Design review of a nanobody against an acyl carrier protein

The target was an acyl carrier protein from a Betaproteobacteria bacterium: MDTLTTVQQLIAAEAELKPEDLAPGRPLEELGVDSLSVLMVAFKIEDTFGVKMPEDRVPLRTLQDIADLVDRLVAEQSANRSSTK

The starting binder was a 125-residue nanobody: QVQLQESGGGTVQPGGSLKLSCSAAPEVIRGVDVMGWFRQAPGQEREFVAGISWDSGRTYYADSVKGRFTISRDNAMNAVYLQMNSVKAEDTAVYYCAAFEVRLTDIWWRRLSYWGQGTQVTVSS

Modelled complex:
């Protein structure tokens, strides 16, 4: 399952929206989700993909931007992830 | 200079109760959107326990603690609490208070996080 589809499903579940209402180009600010929901989606993305989201400012406007960021993080961080804690 | 300070940890019997507290410095509260609790058991990754929206009071719980733990806030005291009821051995961990500034504009997003030092909770008979 591709990154965008997975992110759409995570956001839909958290925001109580239908996945078909989450077009890739739709601005994230229009989704009407509060800061708690945004944070929980970020945590779920981290758990699902095994990445850490950056804490610096990141240009993210749309769902597609999130998927692109996640793909970059997976590529960059896979060697740094530990499974033996 | 402490930004978040946890208290209330200790030893509790299975099935018992314990209340954790976290006080936040004014600079943390000024920008805070969400406060929450995480925990880390030895050899495990840190996991989310509960969160609360600072302004609205809306709460969110990890499935493993729903119905047993309650997060609450006191805006006047700049504090957040975790009431732990019906505790189990699996709740044994260091509990961390956390605060988040979560900004999402029409052109960028930012998440800043602040973490306490942690307080040990041990569930033992």
């Amino acid at each position: 399952m591709d990154t965008l589809t997975t992110v759409q499903q995570l956001i839909a579940a958290e925001a109580e929206l239908k996945p078909e209402d989450l077009a890739p180009g739709r601005p994230l600010e229009e989704l009407g989700v509060d800061s708690l929901s945004v944070l929980m989606v970020a945590f779920k993305i981290e758990d699902t993909f095994g990445v850490k989201m950056p804490e610096d400012r990141v240009p993210l406007r749309t769902l597609q931007d999130i998927a692109d960021l996640v793909d970059r993080l997976v590529a960059e961080q896979s060697a740094n992830r530990s499974s033996t804690k | 200079q402490v930004q978040l300070q946890e208290s209330g940890g200790g030893t509790v019997q299975p099935g018992g109760s314990l209340k954790l507290s976290c006080s936040a410095a004014p600079e943390v509260i000024r920008g805070v959107d969400v406060m929450g609790w995480f925990r880390q058991a030895p050899g495990q990754e840190r996991e989310f326990v509960a969160g609360i929206s600072w302004d609205s009071g809306r709460t969110y719980y990890a499935d493993s603690v729903k119905g047993r733990f309650t997060i609450s806030r006191d805006n006047a005291m700049n504090a957040v609490y975790l009431q732990m009821n019906s505790v189990k051995a699996e709740d044994t961990a260091v509990y961390y208070c956390a605060a988040f500034e979560v900004r999402l504009t029409d052109i960028w997003w930012r998440r800043l996080s602040y973490w306490g030092q942690g307080t040990q909770v041990t569930v033992s008979s």

The site centred on the target's helical stretch from Ser35 to Lys44, where Leu36, Val38, Leu39, Met40 and Phe43 offered a hydrophobic surface. All three nanobody CDRs and part of the framework met this helix, and CDR3 also ran along the target's segment from Met53 to Leu60. Residues are numbered sequentially along each chain, with no antibody scheme. All structures and binding outcomes here were computed, and none was measured. Each variant was built on the best design so far, called the parent.

The first variant changed Val34 to Phe, Gly51 to Ala, Tyr60 to Trp and Leu104 to Tyr. Val34 and Gly51 had lain by the target's Leu36, Tyr60 had hydrogen-bonded to its Glu14 and Lys44, and Leu104 had rested on its Leu28 and Val38. The set was predicted to diminish binding sharply, and no reliable pose emerged. Every edit added bulk, so crowding was plausible, though no single culprit could be identified.

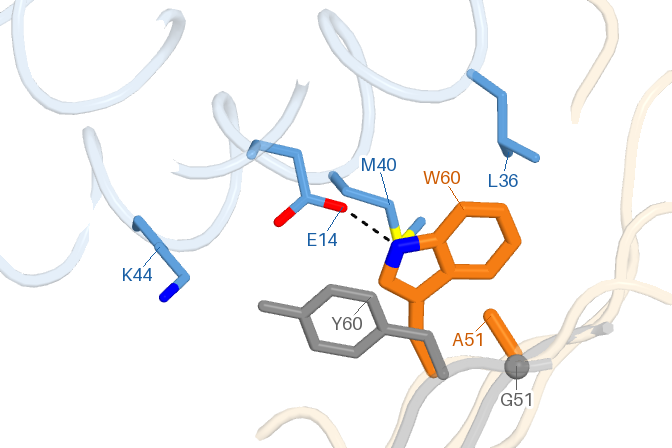
Tyr60 to Trp and Gly51 to Ala, with old side chains gray, new ones orange, and the target's Glu14, Leu36, Met40 and Lys44 blue. Each close-up shows one of several predicted models, with close polar atoms joined by dashes; the text counts only contacts that most of the models share.

Next came a lone CDR3 edit, Trp109 to Phe. The tryptophan had packed against the target's Val38, Ala42, Met53, Val58 and Leu60, with a backbone hydrogen bond to Val58. This variant was expected to be a stronger binder and became the parent. Phenylalanine kept that bond and the packing on Val38, Met53 and Leu60, while the binder's Ser113 gained a backbone hydrogen bond to the target's Glu55. The smaller ring may have seated more comfortably in this hydrophobic pocket.

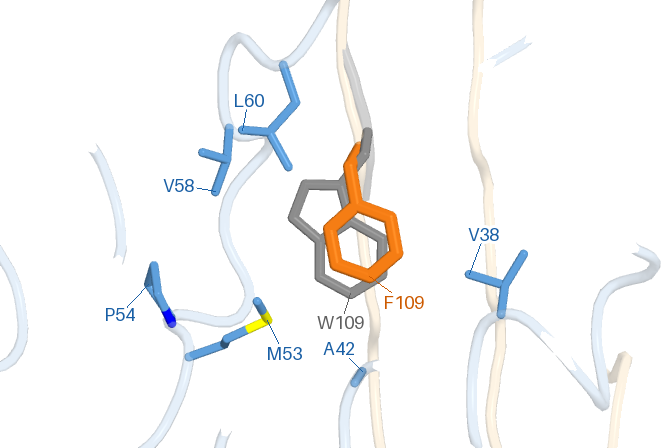
Trp109 to Phe among the target's Val38, Ala42, Met53, Val58 and Leu60.

Arg58 to Gly, Tyr60 to Phe, Phe109 to Tyr and Leu112 to Val followed together. Arg58 had formed a salt bridge with the target's Asp34 and a hydrogen bond with its Ser37. The others had touched the target's Glu14, Met53 pocket and Glu55, respectively. A much weaker binder was predicted. Glycine lost both polar links, Phe60 could not hydrogen-bond to Glu14, and Tyr109 left Met53. The missing polar anchors were a likely, but not isolated, cause.

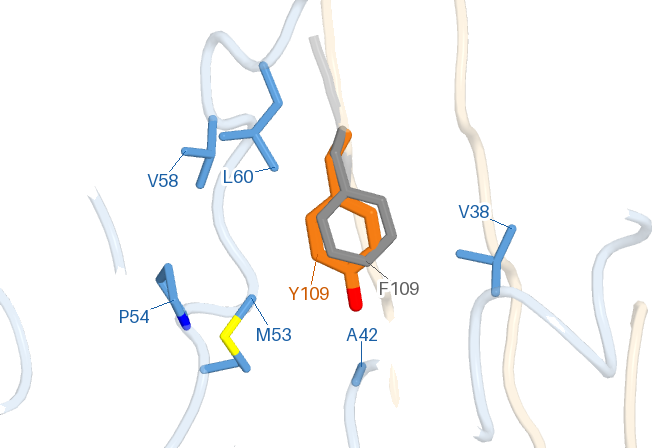
Phe109 to Tyr beside the target's Val38, Met53, Val58 and Leu60.

In CDR1, Asp33 had rested against the target's Ser35. Changing Asp33 to Ser, alone, was predicted to diminish binding greatly. Serine only grazed Ser35, and the binder's distant Ser113 lost its backbone bond to the target's Glu55. So small a local change hardly explained the outcome; the aspartate may have helped hold the binding loops in position.

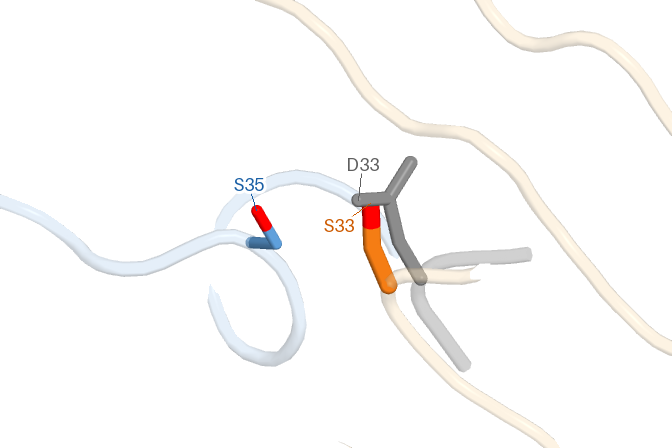
Asp33 to Ser next to the target's Ser35.

Another variant combined Tyr60 to Ile, Val102 to Ile, Thr105 to Arg and Ser113 to His. Tyr60 and Ser113 had hydrogen-bonded to the target's Glu14 and Glu55, Val102 had packed on its Val38 and Leu39, and Thr105 had brushed its Glu29 and Leu60. The result was expected to be a weaker binder. Arg105 gained a salt bridge to Glu29 and Ile102 a backbone bond to the target's Ser35, but Ile60 and His113 let go of their glutamates. Those losses may have outweighed the gains.

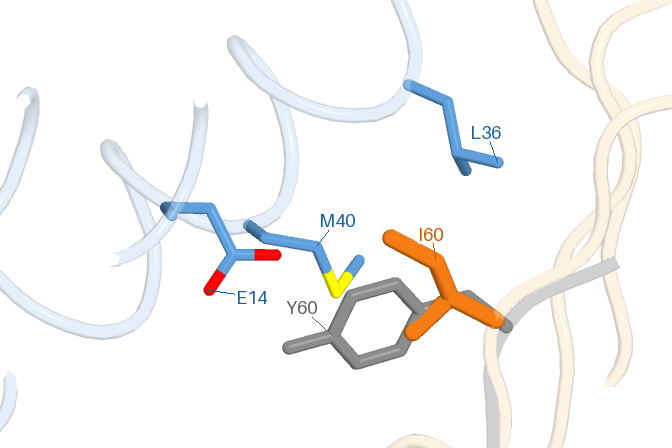
Tyr60 to Ile near the target's Glu14, Leu36 and Met40.

Asp33 to Thr was then paired with Ser53 to Ile, at positions that had contacted the target's Ser35 and, faintly, Leu36. Predicted binding fell steeply, and the complex could not be placed with confidence. Removing the aspartate again was a reasonable suspect, although the bulkier isoleucine could also have interfered.

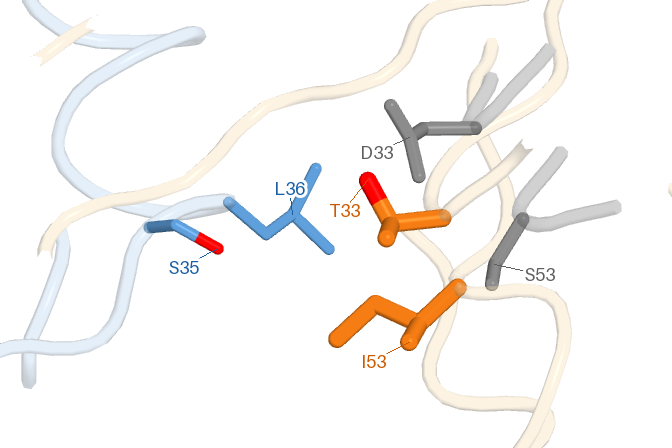
Asp33 to Thr and Ser53 to Ile by the target's Ser35 and Leu36.

The next edits all lay in CDR3: Phe100 to Tyr, Ile107 to Gly, Arg111 to Leu and Leu112 to Arg. Phe100 had covered the target's Leu39 and Phe43, Ile107 had made a backbone bond to its Leu60, Arg111 had formed a salt bridge with its Glu46, and Leu112 had leaned on its Glu55. Together they were predicted to boost binding and were carried forward. Tyr100 kept the packing, and Gly107 added a backbone bond to the target's Glu29. Leu111 gave up the salt bridge, Arg112 made no lasting contact, and the binder's Trp108 spread onto the target's Val58 and Pro59. The loop may have settled better as a whole, but no edit could be credited individually.

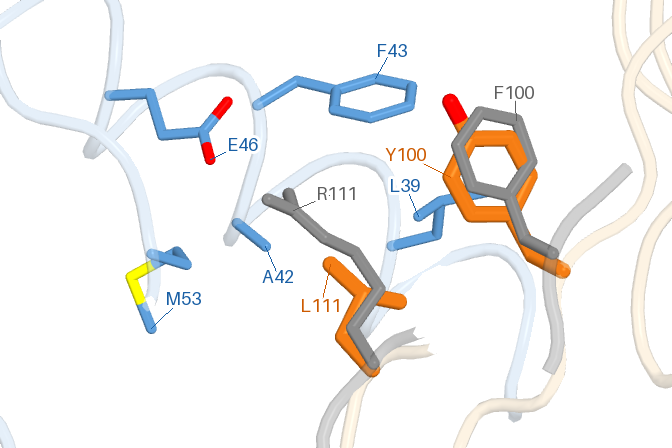
Arg111 to Leu and Phe100 to Tyr near the target's Leu39, Phe43 and Glu46.

On this parent, Asp33 to Asn came with Phe109 to Tyr. The old residues had touched the target's Ser35 and its Met53, Val58 and Leu60, respectively. The variant was expected to be a far weaker binder. Both replacements kept those contacts, though the binder's Gly107 lost its bond to the target's Glu29. Losing the charge at 33 or putting a hydroxyl in a hydrophobic pocket could each have been costly.

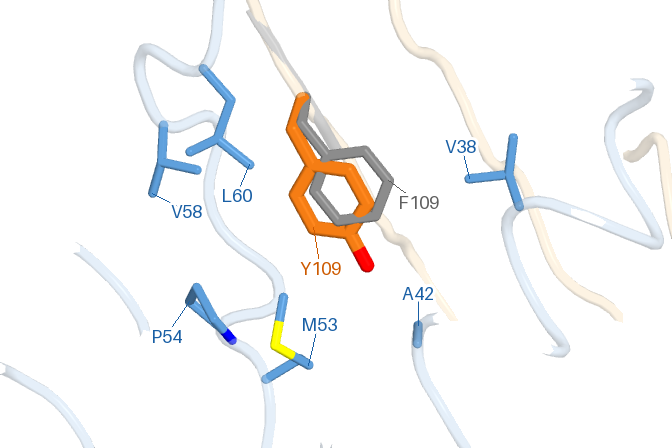
Phe109 to Tyr amid the target's Met53, Val58 and Leu60.

Trp108, which had lain across the target's Arg57, Val58 and Pro59, was changed to Tyr by itself. Predicted binding was essentially unchanged, and the parent stayed. Tyrosine covered the same residues, suggesting that a single ring sufficed there.

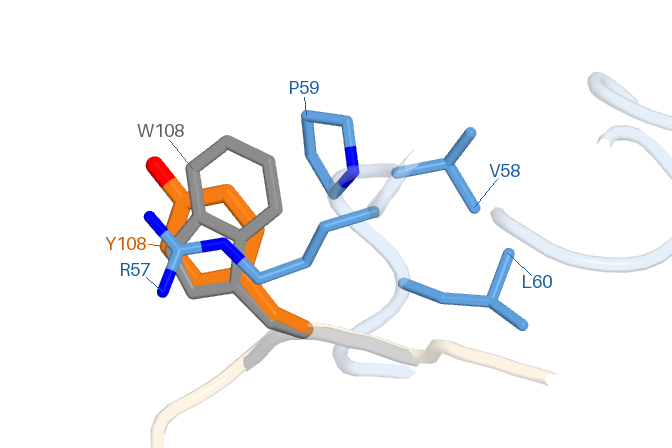
Trp108 to Tyr over the target's Arg57, Val58 and Pro59.

Asp33 to Thr returned alongside Tyr100 to Gln, altering the residues that had met the target's Ser35 and its Leu39 and Phe43. The pair was predicted to diminish binding severely. Thr33 scarcely reached Ser35, and both Gln100 and the framework's Phe48 lost touch with Phe43. Uncovering that ring probably hurt, though the change at 33 might have been enough.

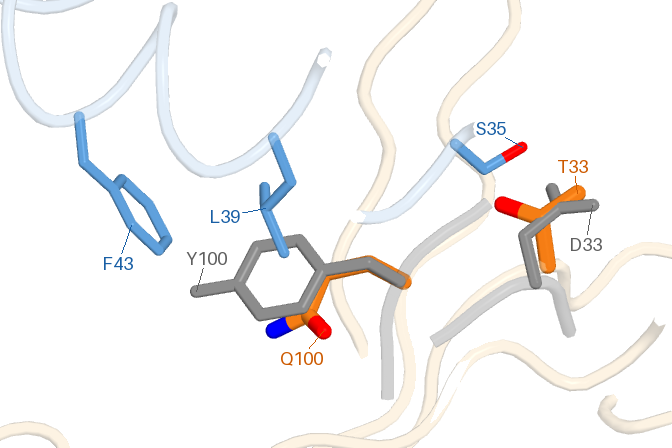
Tyr100 to Gln and Asp33 to Thr with the target's Ser35, Leu39 and Phe43.

Tyr100 to Arg was tried with Leu104 to Phe. The tyrosine had sat on the target's Leu39 and Phe43, and the leucine on its Leu28. A much weaker binder was expected, with no dependable pose to inspect. A charge on the hydrophobic helix face or excess bulk at 104 might have been responsible.

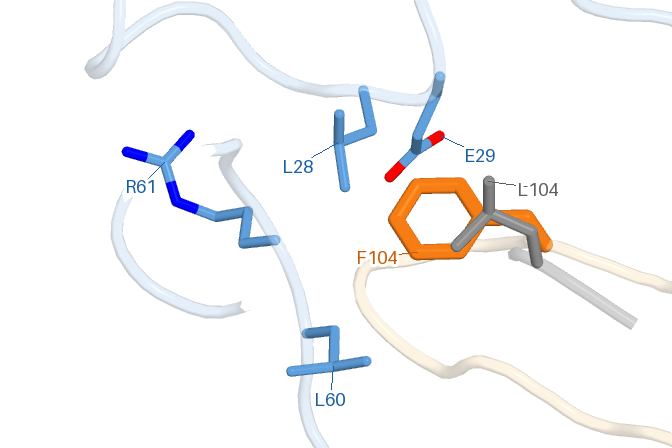
Leu104 to Phe near the target's Leu28, Glu29, Leu60 and Arg61.

Trp108 to Tyr then reappeared with Arg110 to Thr. Both old side chains had packed on the target's Arg57, and the tryptophan also on Val58 and Pro59. This combination was predicted to boost binding and became the parent. Tyr108 held the same contacts, Thr110 only skimmed the target's Asp56 and Arg57, and the binder's Leu111 moved from the target's Leu39 to its Glu55. Since Tyr108 alone had been neutral, the gain pointed to Thr110, at least in that pairing. Removing a long, positive side chain beside Arg57 may have let the loop settle.

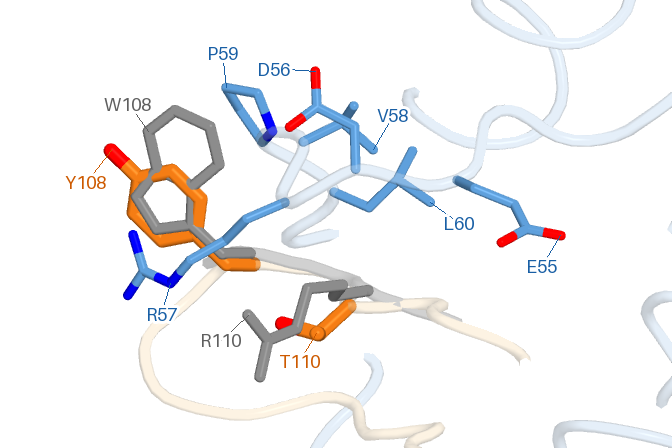
Trp108 to Tyr and Arg110 to Thr along the target's Asp56, Arg57, Val58 and Pro59.

A further variant carried Asp33 to Glu, Ser53 to Pro, Thr110 to Arg and Ser113 to Thr. The old residues had touched the target's Ser35, lightly met its Leu36 and Arg57, and hydrogen-bonded to its Glu55, in that order. Binding was predicted to diminish greatly. Glu33 gained a hydrogen bond to Ser35 and Pro53 packed on Leu36, but Arg110 again lay against Arg57 and Thr113 lost Glu55. The binder's Leu111 also lost its backbone bond to the target's Asp56, so this end of CDR3 may have come loose.

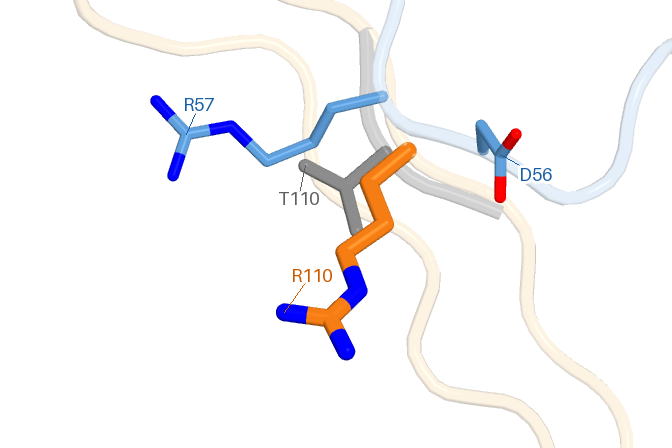
Thr110 to Arg beside the target's Asp56 and Arg57.

Tyr108 to Ser was combined with Leu111 to Arg. The tyrosine had spanned the target's Arg57 to Pro59, while the leucine had packed on its Glu55 and bonded through the backbone to its Asp56. The variant was expected to be a weaker binder. Arg111 recovered the salt bridge to the target's Glu46 but left Glu55 and Asp56, and Ser108 reached only Arg57. The bridge apparently could not repay the lost grip on this strand.

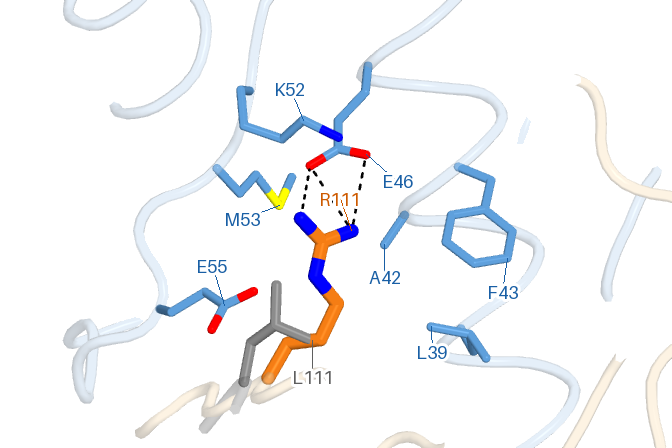
Leu111 to Arg near the target's Leu39, Glu46 and Glu55.

Thr59 to His, Leu104 to Phe, Tyr108 to Phe and Phe109 to Val were made together. Thr59 had grazed the target's Leu36, Leu104 had touched its Leu28, Tyr108 had covered its Arg57 to Pro59, and Phe109 had filled the pocket by its Met53. The prediction was for a far weaker binder. His59 and Phe108 kept their contacts, Phe104 shifted to the target's Val38, and Val109 packed only on its Leu60. An underfilled pocket was a likely contributor.

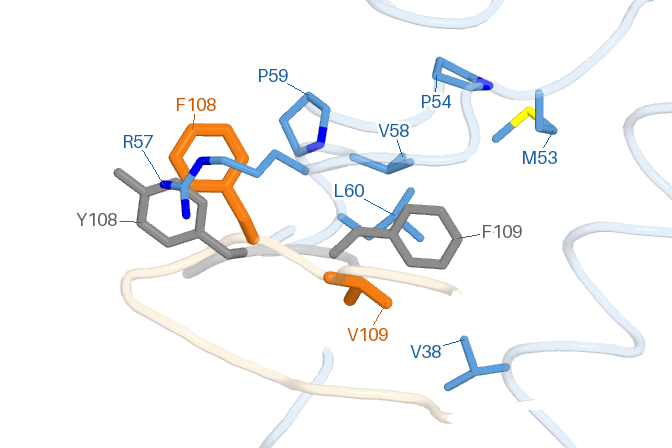
Phe109 to Val and Tyr108 to Phe by the target's Val38, Met53, Arg57, Val58 and Leu60.

Gly31 to Ile and Asp55 to Ser changed binder positions that had no stable contact with the target. They were predicted to leave binding about the same and were not kept. Neither new side chain engaged the target, which probably explained the indifference.

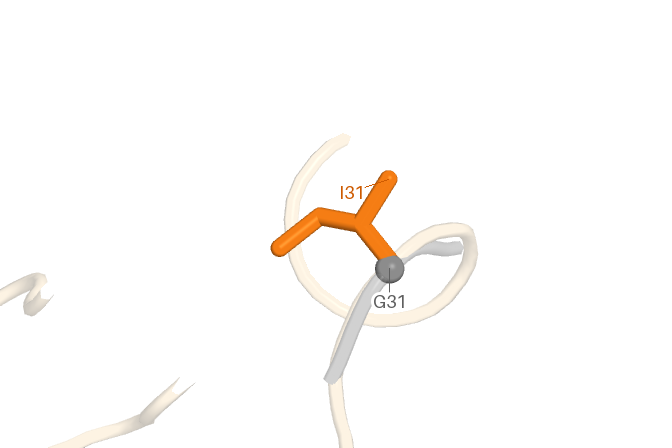
Gly31 to Ile, with no target residue near enough to be drawn.

The best design came from the variant with Trp108 to Tyr and Arg110 to Thr, and it also carried Tyr100, Gly107, Phe109, Leu111 and Arg112. It had a confidently modelled interface and was expected to be a far stronger binder than the start: QVQLQESGGGTVQPGGSLKLSCSAAPEVIRGVDVMGWFRQAPGQEREFVAGISWDSGRTYYADSVKGRFTISRDNAMNAVYLQMNSVKAEDTAVYYCAAYEVRLTDGYFTLRSYWGQGTQVTVSS

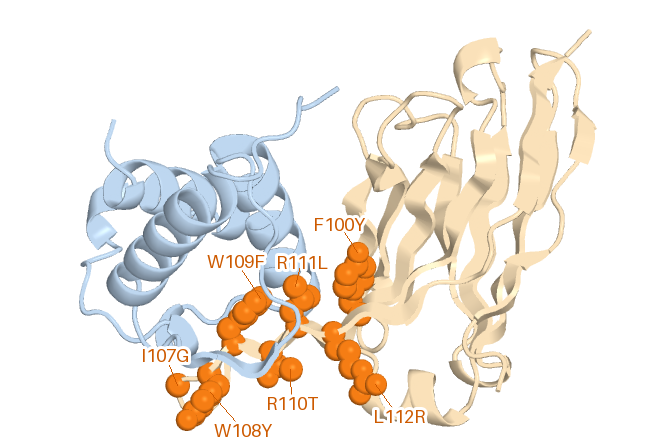
The final complex, with the target pale blue, the binder pale orange and side chains that differ from the start as orange spheres.

For this target, the predictions favored aromatic side chains on its hydrophobic surfaces. The binder's position 109 did best with phenylalanine against the target's Val38, Met53, Val58 and Leu60. Position 108 accepted tyrosine or tryptophan over the target's Arg57 to Pro59, and position 100 suited a ring on its Leu39 and Phe43. They also favored a small, neutral residue at 110 and, as part of a group of edits, Gly107 and Leu111 in a loop whose backbone paired with the target's Asp56, Val58 and Leu60.

Around that core, the predictions favored keeping the binder's Asp33, along with Arg58, Tyr60 and Ser113 facing the target's Asp34, Glu14 and Glu55. Every variant that replaced Asp33 was predicted to be much weaker, although only serine was tested alone. On the less certain evidence of combined edits, they argued against larger rings at 104, glutamine or arginine at 100, tyrosine or valine at 109, and salt bridges gained at the expense of existing packing and hydrogen bonds.